The target, a family 52 glycosyltransferase from Providencia heimbachae: DKTVSIFVGSRFKDILHTKNIENLESLITNIDNINSKYDSVIYLRHPRELSKNTFNMVEHHIETISEDYIYKLAKENNILNVIGFGSTCQLNVMNIPNVKIILLQTKLIRNDIVNSFSLFKNSNVSIYDID

The starting design, a minibinder of 67 residues: MNEEQFEIHEKYLKFLKKVRPILEEKGIDLMAVYKLFSQEERFSLLRNDDSAEEFIKLVEKRMEAKQ

Structure prediction before any mutation:
Amino acid sequence: DKTVSIFVGSRFKDILHTKNIENLESLITNIDNINSKYDSVIYLRHPRELSKNTFNMVEHHIETISEDYIYKLAKENNILNVIGFGSTCQLNVMNIPNVKIILLQTKLIRNDIVNSFSLFKNSNVSIYDID
Amino acid sequence: MNEEQFEIHEKYLKFLKKVRPILEEKGIDLMAVYKLFSQEERFSLLRNDDSAEEFIKLVEKRMEAKQ
Repeated sequence: DKTVSIFVGSRFKDILHTKNIENLESLITNIDNINSKYDSVIYLRHPRELSKNTFNMVEHHIETISEDYIYKLAKENNILNVIGFGSTCQLNVMNIPNVKIILLQTKLIRNDIVNSFSLFKNSNVSIYDID
Repeated sequence: MNEEQFEIHEKYLKFLKKVRPILEEKGIDLMAVYKLFSQEERFSLLRNDDSAEEFIKLVEKRMEAKQ
């Protein structure tokens, strides 16, 4: 019985409701705080992320698309948590067996992002407030 | 768990790899694409044997209609 957790990165400045350094730092802190609830979380950086933010999570560098890596892990493990802010990567993997989608919401991110959570109407989706 | 379900998703990932570069070349955001289709349509269309070109034409048609 093996559970693995992956945090799928976003372009964090782009998802902020109000784009300033204080809010970015708060978002990053909240991400680290929530991900510390898991034994270990593998971080997959968004390929177009330009920010130099760092997390306590171990970053995994992949040569293929994130969905391939997630598919591989889902086949190898009993449960795979895929954590994020409602990215297309999460949408692309939500129906893979053993995958549980975890959506993070916060007042720090844009409302249209949270409204897009309706695209995840599958039963294996959980939403956590990280404020 | 279900190897049949994994095979279905393997076809989906293969199709996604064909479509995503084309969308990027055309400047089309994948999230915008997903907002044009229902959840059931997304799963069905992305497992389809249709060519990537036919899918892209459908995307462009729906974007023009602004559904």

The site combined a largely nonpolar patch (target Tyr71, Ala74, Ile96 and Pro97), an acidic pair (Glu67 and Asp68), and a stretch running from Thr88 through Leu91 and Asn92 to Asn95. The binder's first helix lay across the patch and the acidic pair, while its second met Thr88, Leu91 and Asn92. All structures and binding outcomes described here were computed, not measured.

The His9Gln variant, modelled with the target, appeared to be a much stronger binder. In the first helix, histidine had packed against target Tyr71, Asn95 and Ile96 and hydrogen-bonded to the backbone of the latter two. Glutamine kept only the packing on Asn95 and Ile96, so the contacts did not explain the gain. This variant became the running best.

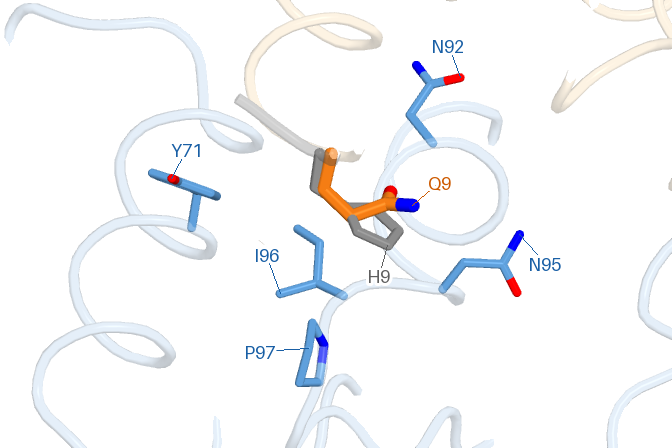
His9Gln beside target Tyr71, Asn95 and Ile96, with the old side chain gray, the new one orange and target residues blue. Dashes in these pictures mark polar contacts in a single prediction; a bond that most other predictions lack is treated as absent in the text.

For Met1Tyr, the predicted consequence was weaker binding. Neither residue held a steady contact from the binder's N-terminus. A distant hydrogen bond between binder Lys35 and target Ser116 disappeared, with no evident link to the change.

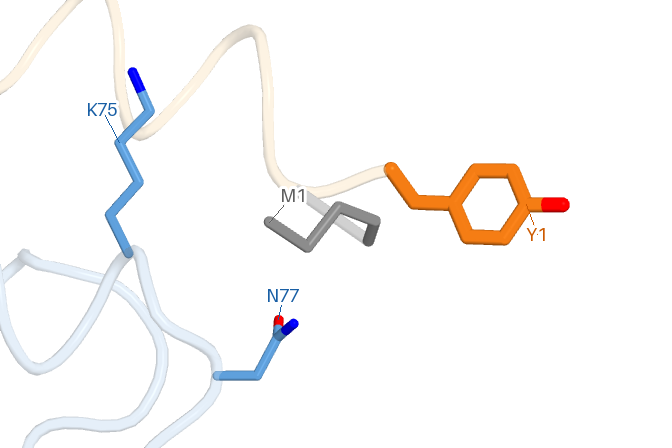
Met1Tyr, with target Lys75 and Asn77.

Introduced into the running best, Glu24Asp left predicted binding about the same and was not kept. The shorter side chain gave up a salt bridge from the first helix to target Arg48, suggesting that this ion pair contributed little.

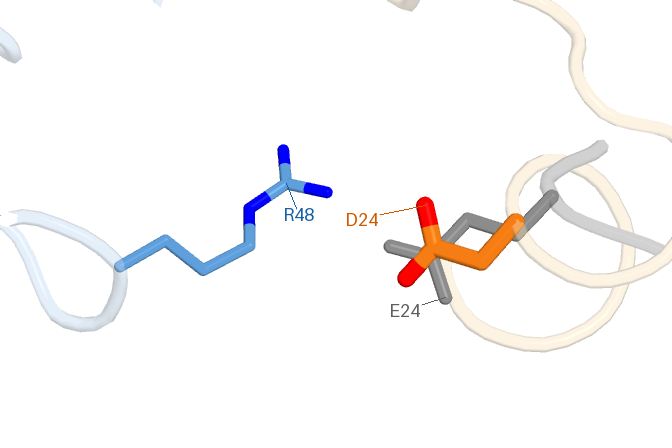
Glu24Asp, with target Arg48.

After Phe6Ala, computed binding was reduced. The phenyl ring had extended from the first helix to target Tyr71, Ala74, Lys75, Ile96 and Pro97. Alanine retained only the backbone hydrogen bond to Tyr71. Binder Met1 and Gln9 made new contacts with the patch, but apparently could not replace the ring.

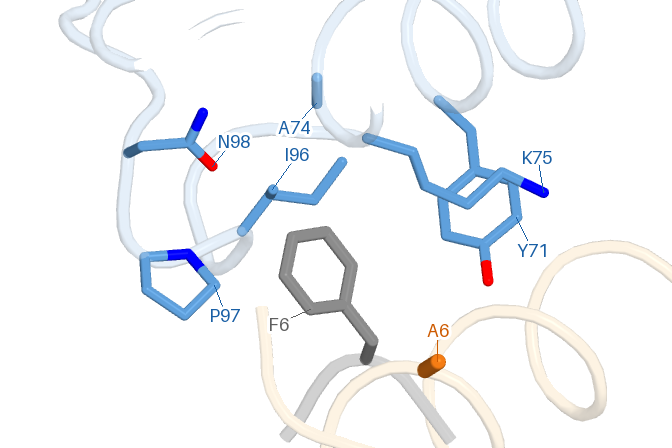
Phe6Ala among target Tyr71, Ala74, Lys75, Ile96 and Pro97.

The Lys17Arg/Leu30Glu/Lys35Gly/Lys61Glu variant was modelled as a weaker binder. Arg17 preserved the packing on target Ile65 and the salt bridge to Asp68. In the second helix, Glu30 still lay against target Thr88 and gained a hydrogen bond to Asn92, but brought its negative charge near Glu67. Gly35 lost lysine's contacts with target Ser116 and Leu119, and position 61 remained off the interface. The loss could not be assigned to any one change.

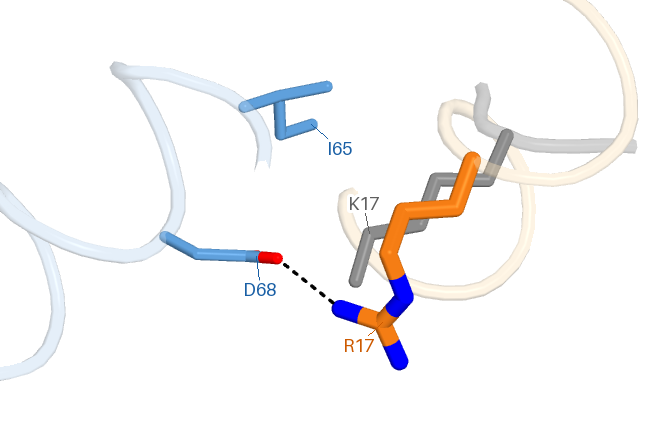
Lys17Arg, with target Ile65 and Asp68.

With Met1Asp/Leu13Arg/Leu16Ser/Arg42Leu, predicted binding worsened sharply. The binder could no longer be placed reliably on the target, so its new contacts were unknown. Leu13 had rested on target Glu67 and Tyr71, and Leu16 on Asn92, whereas Arg42 had only grazed Leu119 and Met1 had no steady partner. Replacing both leucines may have disrupted the first helix's binding face, although neither change was isolated.

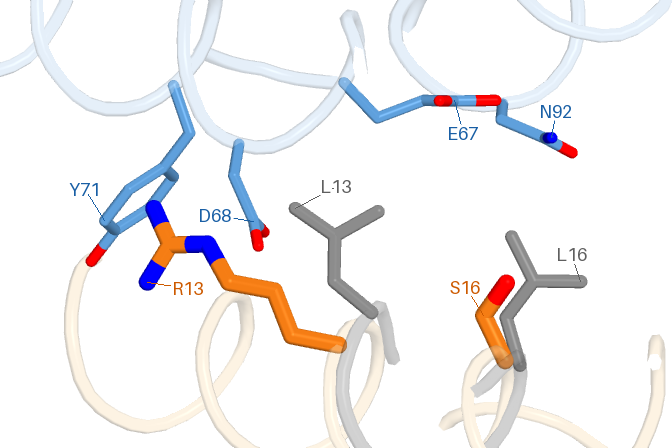
Leu13Arg/Leu16Ser laid onto the earlier design's pose, with target Glu67, Asp68, Tyr71 and Asn92.

Built into the running best, Leu30Lys greatly loosened modelled binding. Leucine had packed against target Thr88, which lysine scarcely reached. Binder Met31 also lost Thr88, and Lys35 its hydrogen bond to Ser116. The long, positively charged side chain probably seated the second helix less well.

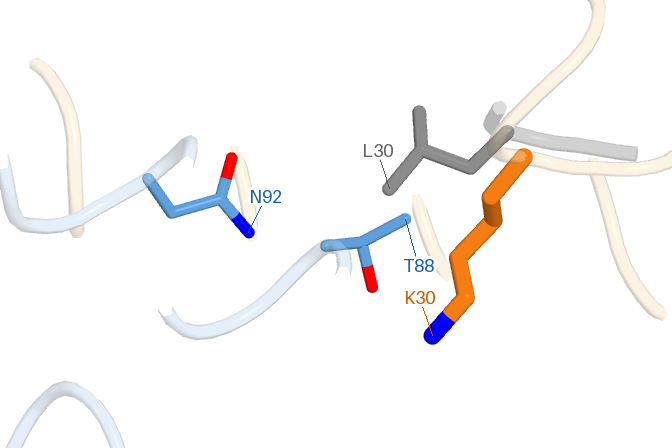
Leu30Lys, with target Thr88 and Asn92.

Predicted binding after Met1Ala/Leu13Met/Tyr34Gln/Phe43Met was much reduced. Ala1 made no steady contact, and Met13 added target Asp68 to leucine's partners. Gln34 kept tyrosine's contact with target Leu91 and hydrogen bond to Asn92, but no longer packed on Thr88 or Asn92. In the third helix, Met43 lost phenylalanine's contact with target Asn95. The removal of aromatic surface was a plausible, unproven cause.

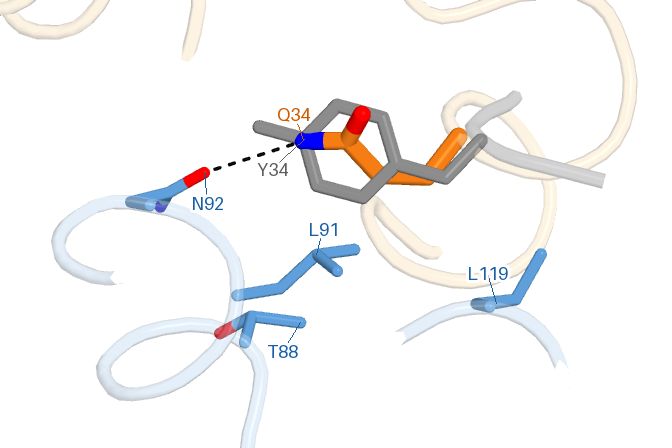
Tyr34Gln, with target Thr88, Leu91 and Asn92.

In the modelled complex, the Phe6Asn variant seemed a weaker binder. Asparagine kept the backbone hydrogen bond to target Tyr71 and added one from its side chain, but gave up the ring's packing. A small amide was presumably a poor cover for this nonpolar patch.

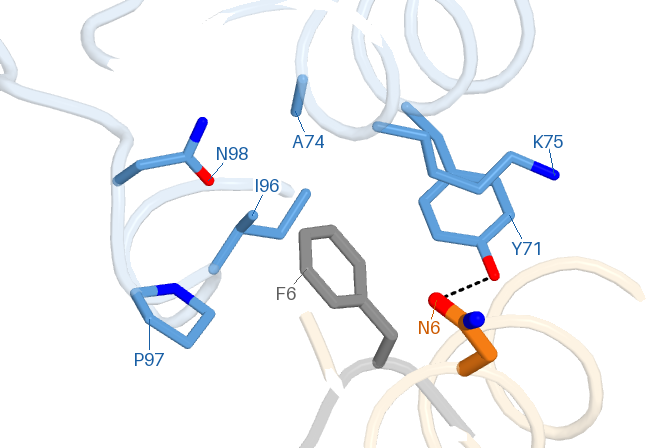
Phe6Asn among target Tyr71, Ala74, Lys75, Ile96 and Pro97.

The computed effect of Phe6Tyr was a large loss of binding. Tyrosine retained most of the packing and hydrogen-bonded to target Asn98, but lost Ala74, while binder Gln9 shifted from Asn95 toward Tyr71 and Asn92. The hydroxyl may have displaced a closely fitted ring, though these modest shifts hardly explained a loss greater than that from removing the ring altogether.

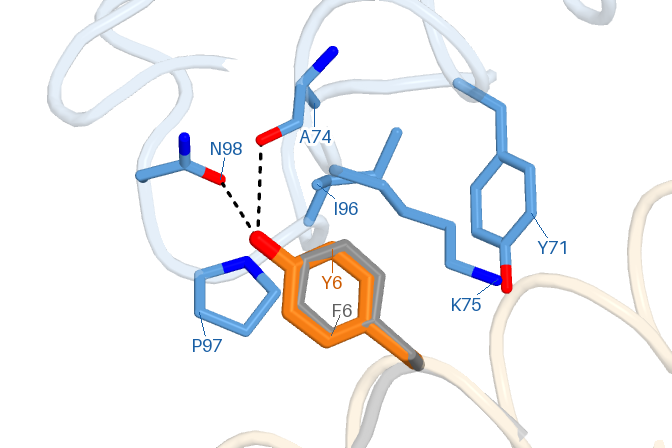
Phe6Tyr among target Tyr71, Ala74, Ile96, Pro97 and Asn98.

Made in the running best, Gln5Arg/Leu30Glu/Tyr34His/Gln39Asn tightened predicted binding. Arg5 packed on target Pro97, as glutamine had. Glu30 again lay on target Thr88 and hydrogen-bonded to Asn92, despite the nearby Glu67. His34 kept tyrosine's packing on Thr88 and Leu91 and its hydrogen bond to Asn92, while Asn39 only brushed target Met94 and Lys121. Glu30 had now appeared in both a loss and a gain, and no single change could take the credit. All four were carried forward.

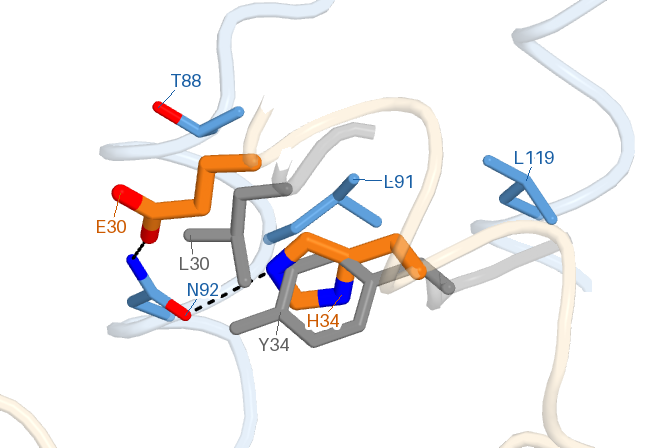
Leu30Glu/Tyr34His, with target Thr88, Leu91 and Asn92.

After Glu30Arg, modelled binding declined. Arginine removed the like-charge pairing with target Glu67, but lost the hydrogen bond to Asn92 and most of the contact with Thr88. Together with the lysine result, this suggested that fit against Thr88 mattered more than charge complementarity.

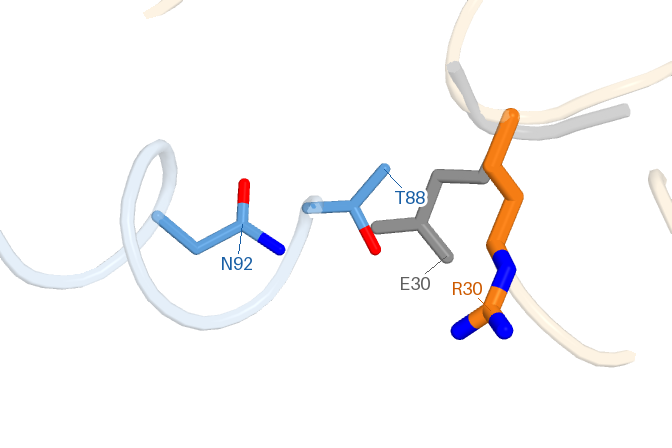
Glu30Arg, with target Thr88 and Asn92.

The Asp50Met variant emerged from modelling as a stronger binder. This loop position had no steady target contact before or after. Hydrogen bonds appeared elsewhere, from binder Glu10 to target Tyr71 and from binder Asn39 to target Asn95, so any effect was presumably indirect. The variant became the running best.

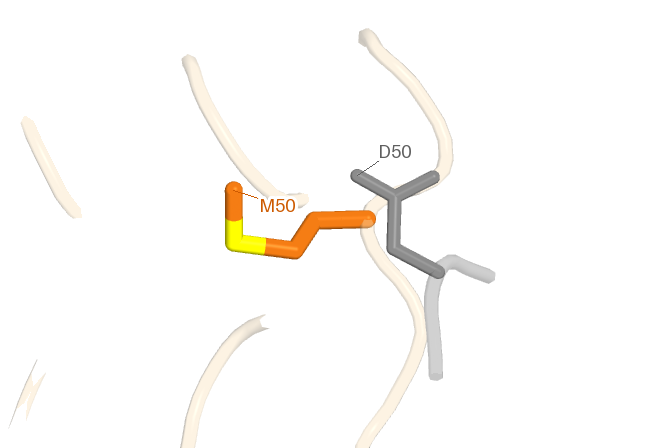
Asp50Met, with no target residue near enough to be drawn.

For Arg5Tyr/Glu10Tyr/Arg20Lys/His34Tyr, the prediction was far weaker binding. Tyr5 stayed on target Pro97, and Lys20 kept the salt bridge to Glu67 while adding contact with Ile65. Tyr34 packed more broadly than histidine, but Tyr10 lost glutamate's hydrogen bond to target Tyr71. Binder Leu16 also lost Glu67, and Asn39 its bond to Asn95. The lost hydrogen bonds may have contributed, but the changes could not be separated.

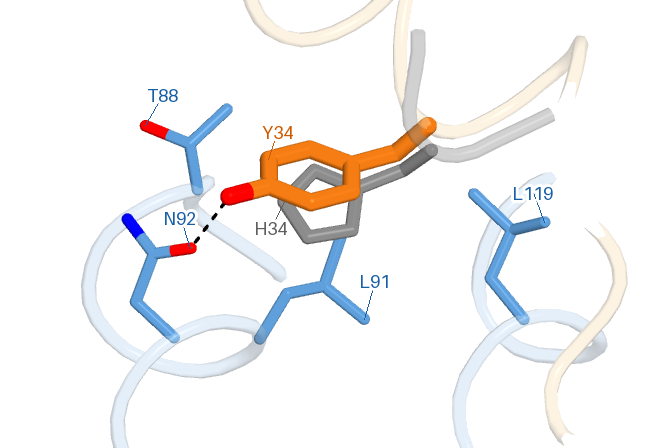
His34Tyr, with target Thr88, Leu91 and Asn92.

Placed in the running best, Leu13Asn roughly preserved computed binding and was not adopted. Asparagine lost leucine's packing on target Tyr71, stayed against Glu67, and hydrogen-bonded to Asp68 and the Glu67 backbone. Beside the acidic pair, polar bonds could apparently stand in for nonpolar contact.

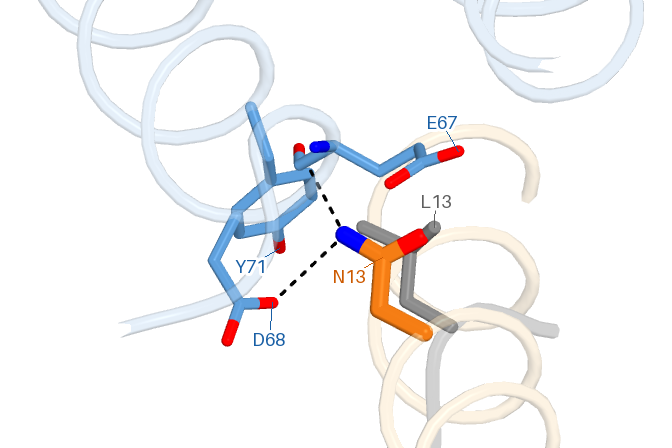
Leu13Asn, with target Glu67, Asp68 and Tyr71.

Following Tyr12Thr, predicted binding fell. Tyrosine had reached from the first helix to pack against and hydrogen-bond with target Asn92. Threonine also carries a hydroxyl, but was probably too short and made only glancing contact. Binder Phe6 lost its contact with target Ala74 as well.

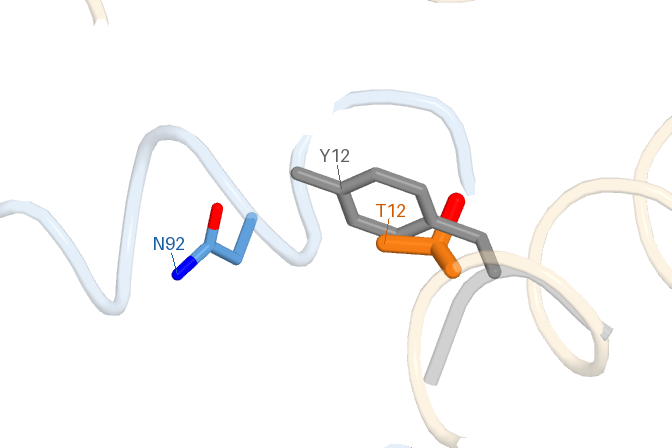
Tyr12Thr, with target Asn92.

The Lys35Gly variant, modelled on its own, seemed no different as a binder and was not kept. Lysine's packing on target Leu119 dwindled to a slight touch, suggesting that this contact was dispensable in the running best.

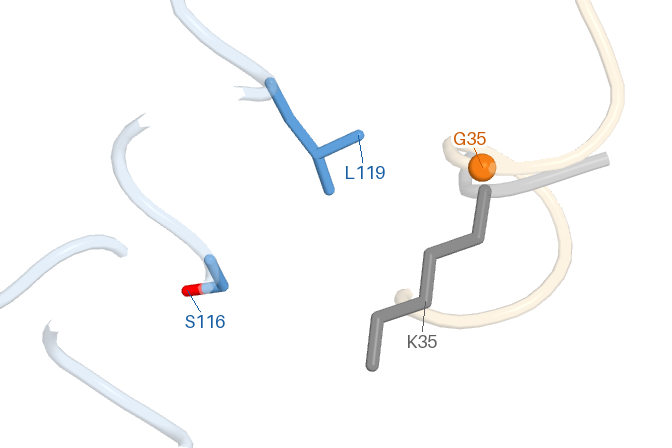
Lys35Gly, with target Ser116 and Leu119.

The best design overall carried Gln5Arg/His9Gln/Leu30Glu/Tyr34His/Gln39Asn/Asp50Met. It had a confidently modelled interface and was predicted to bind far better than the starting design.

Its sequence: MNEERFEIQEKYLKFLKKVRPILEEKGIDEMAVHKLFSNEERFSLLRNDMSAEEFIKLVEKRMEAKQ

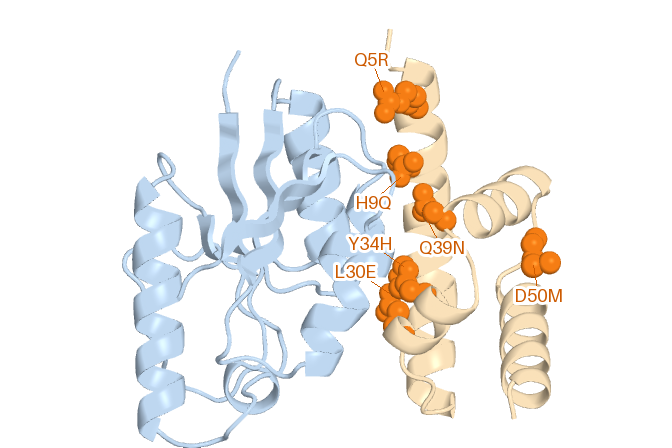
The final complex, with the target pale blue, the binder pale orange and side chains that differ from the start as orange spheres.

The predictions favored a binder anchored by phenylalanine at position 6, against target Tyr71, Ala74, Ile96 and Pro97, and by tyrosine at 12, long enough to hydrogen-bond with Asn92. They preferred glutamine to histidine at 9 and methionine to aspartate at 50, for reasons the contacts left open. Position 30 accommodated leucine or glutamate against target Thr88, and position 13 leucine or asparagine beside Glu67. The best design also held His34 on target Leu91 and Asn92, Glu10 on Tyr71, and basic residues at 17 and 20 facing the acidic pair, although none of these was tested alone. Binder contacts with target Arg48 and Leu119 appeared to matter little. The predictions argued against shrinking the ring at 6 or adding a hydroxyl to it, shortening the side chain at 12, placing tyrosine at 1, and putting lysine or arginine at 30, however inviting the neighboring negative charge.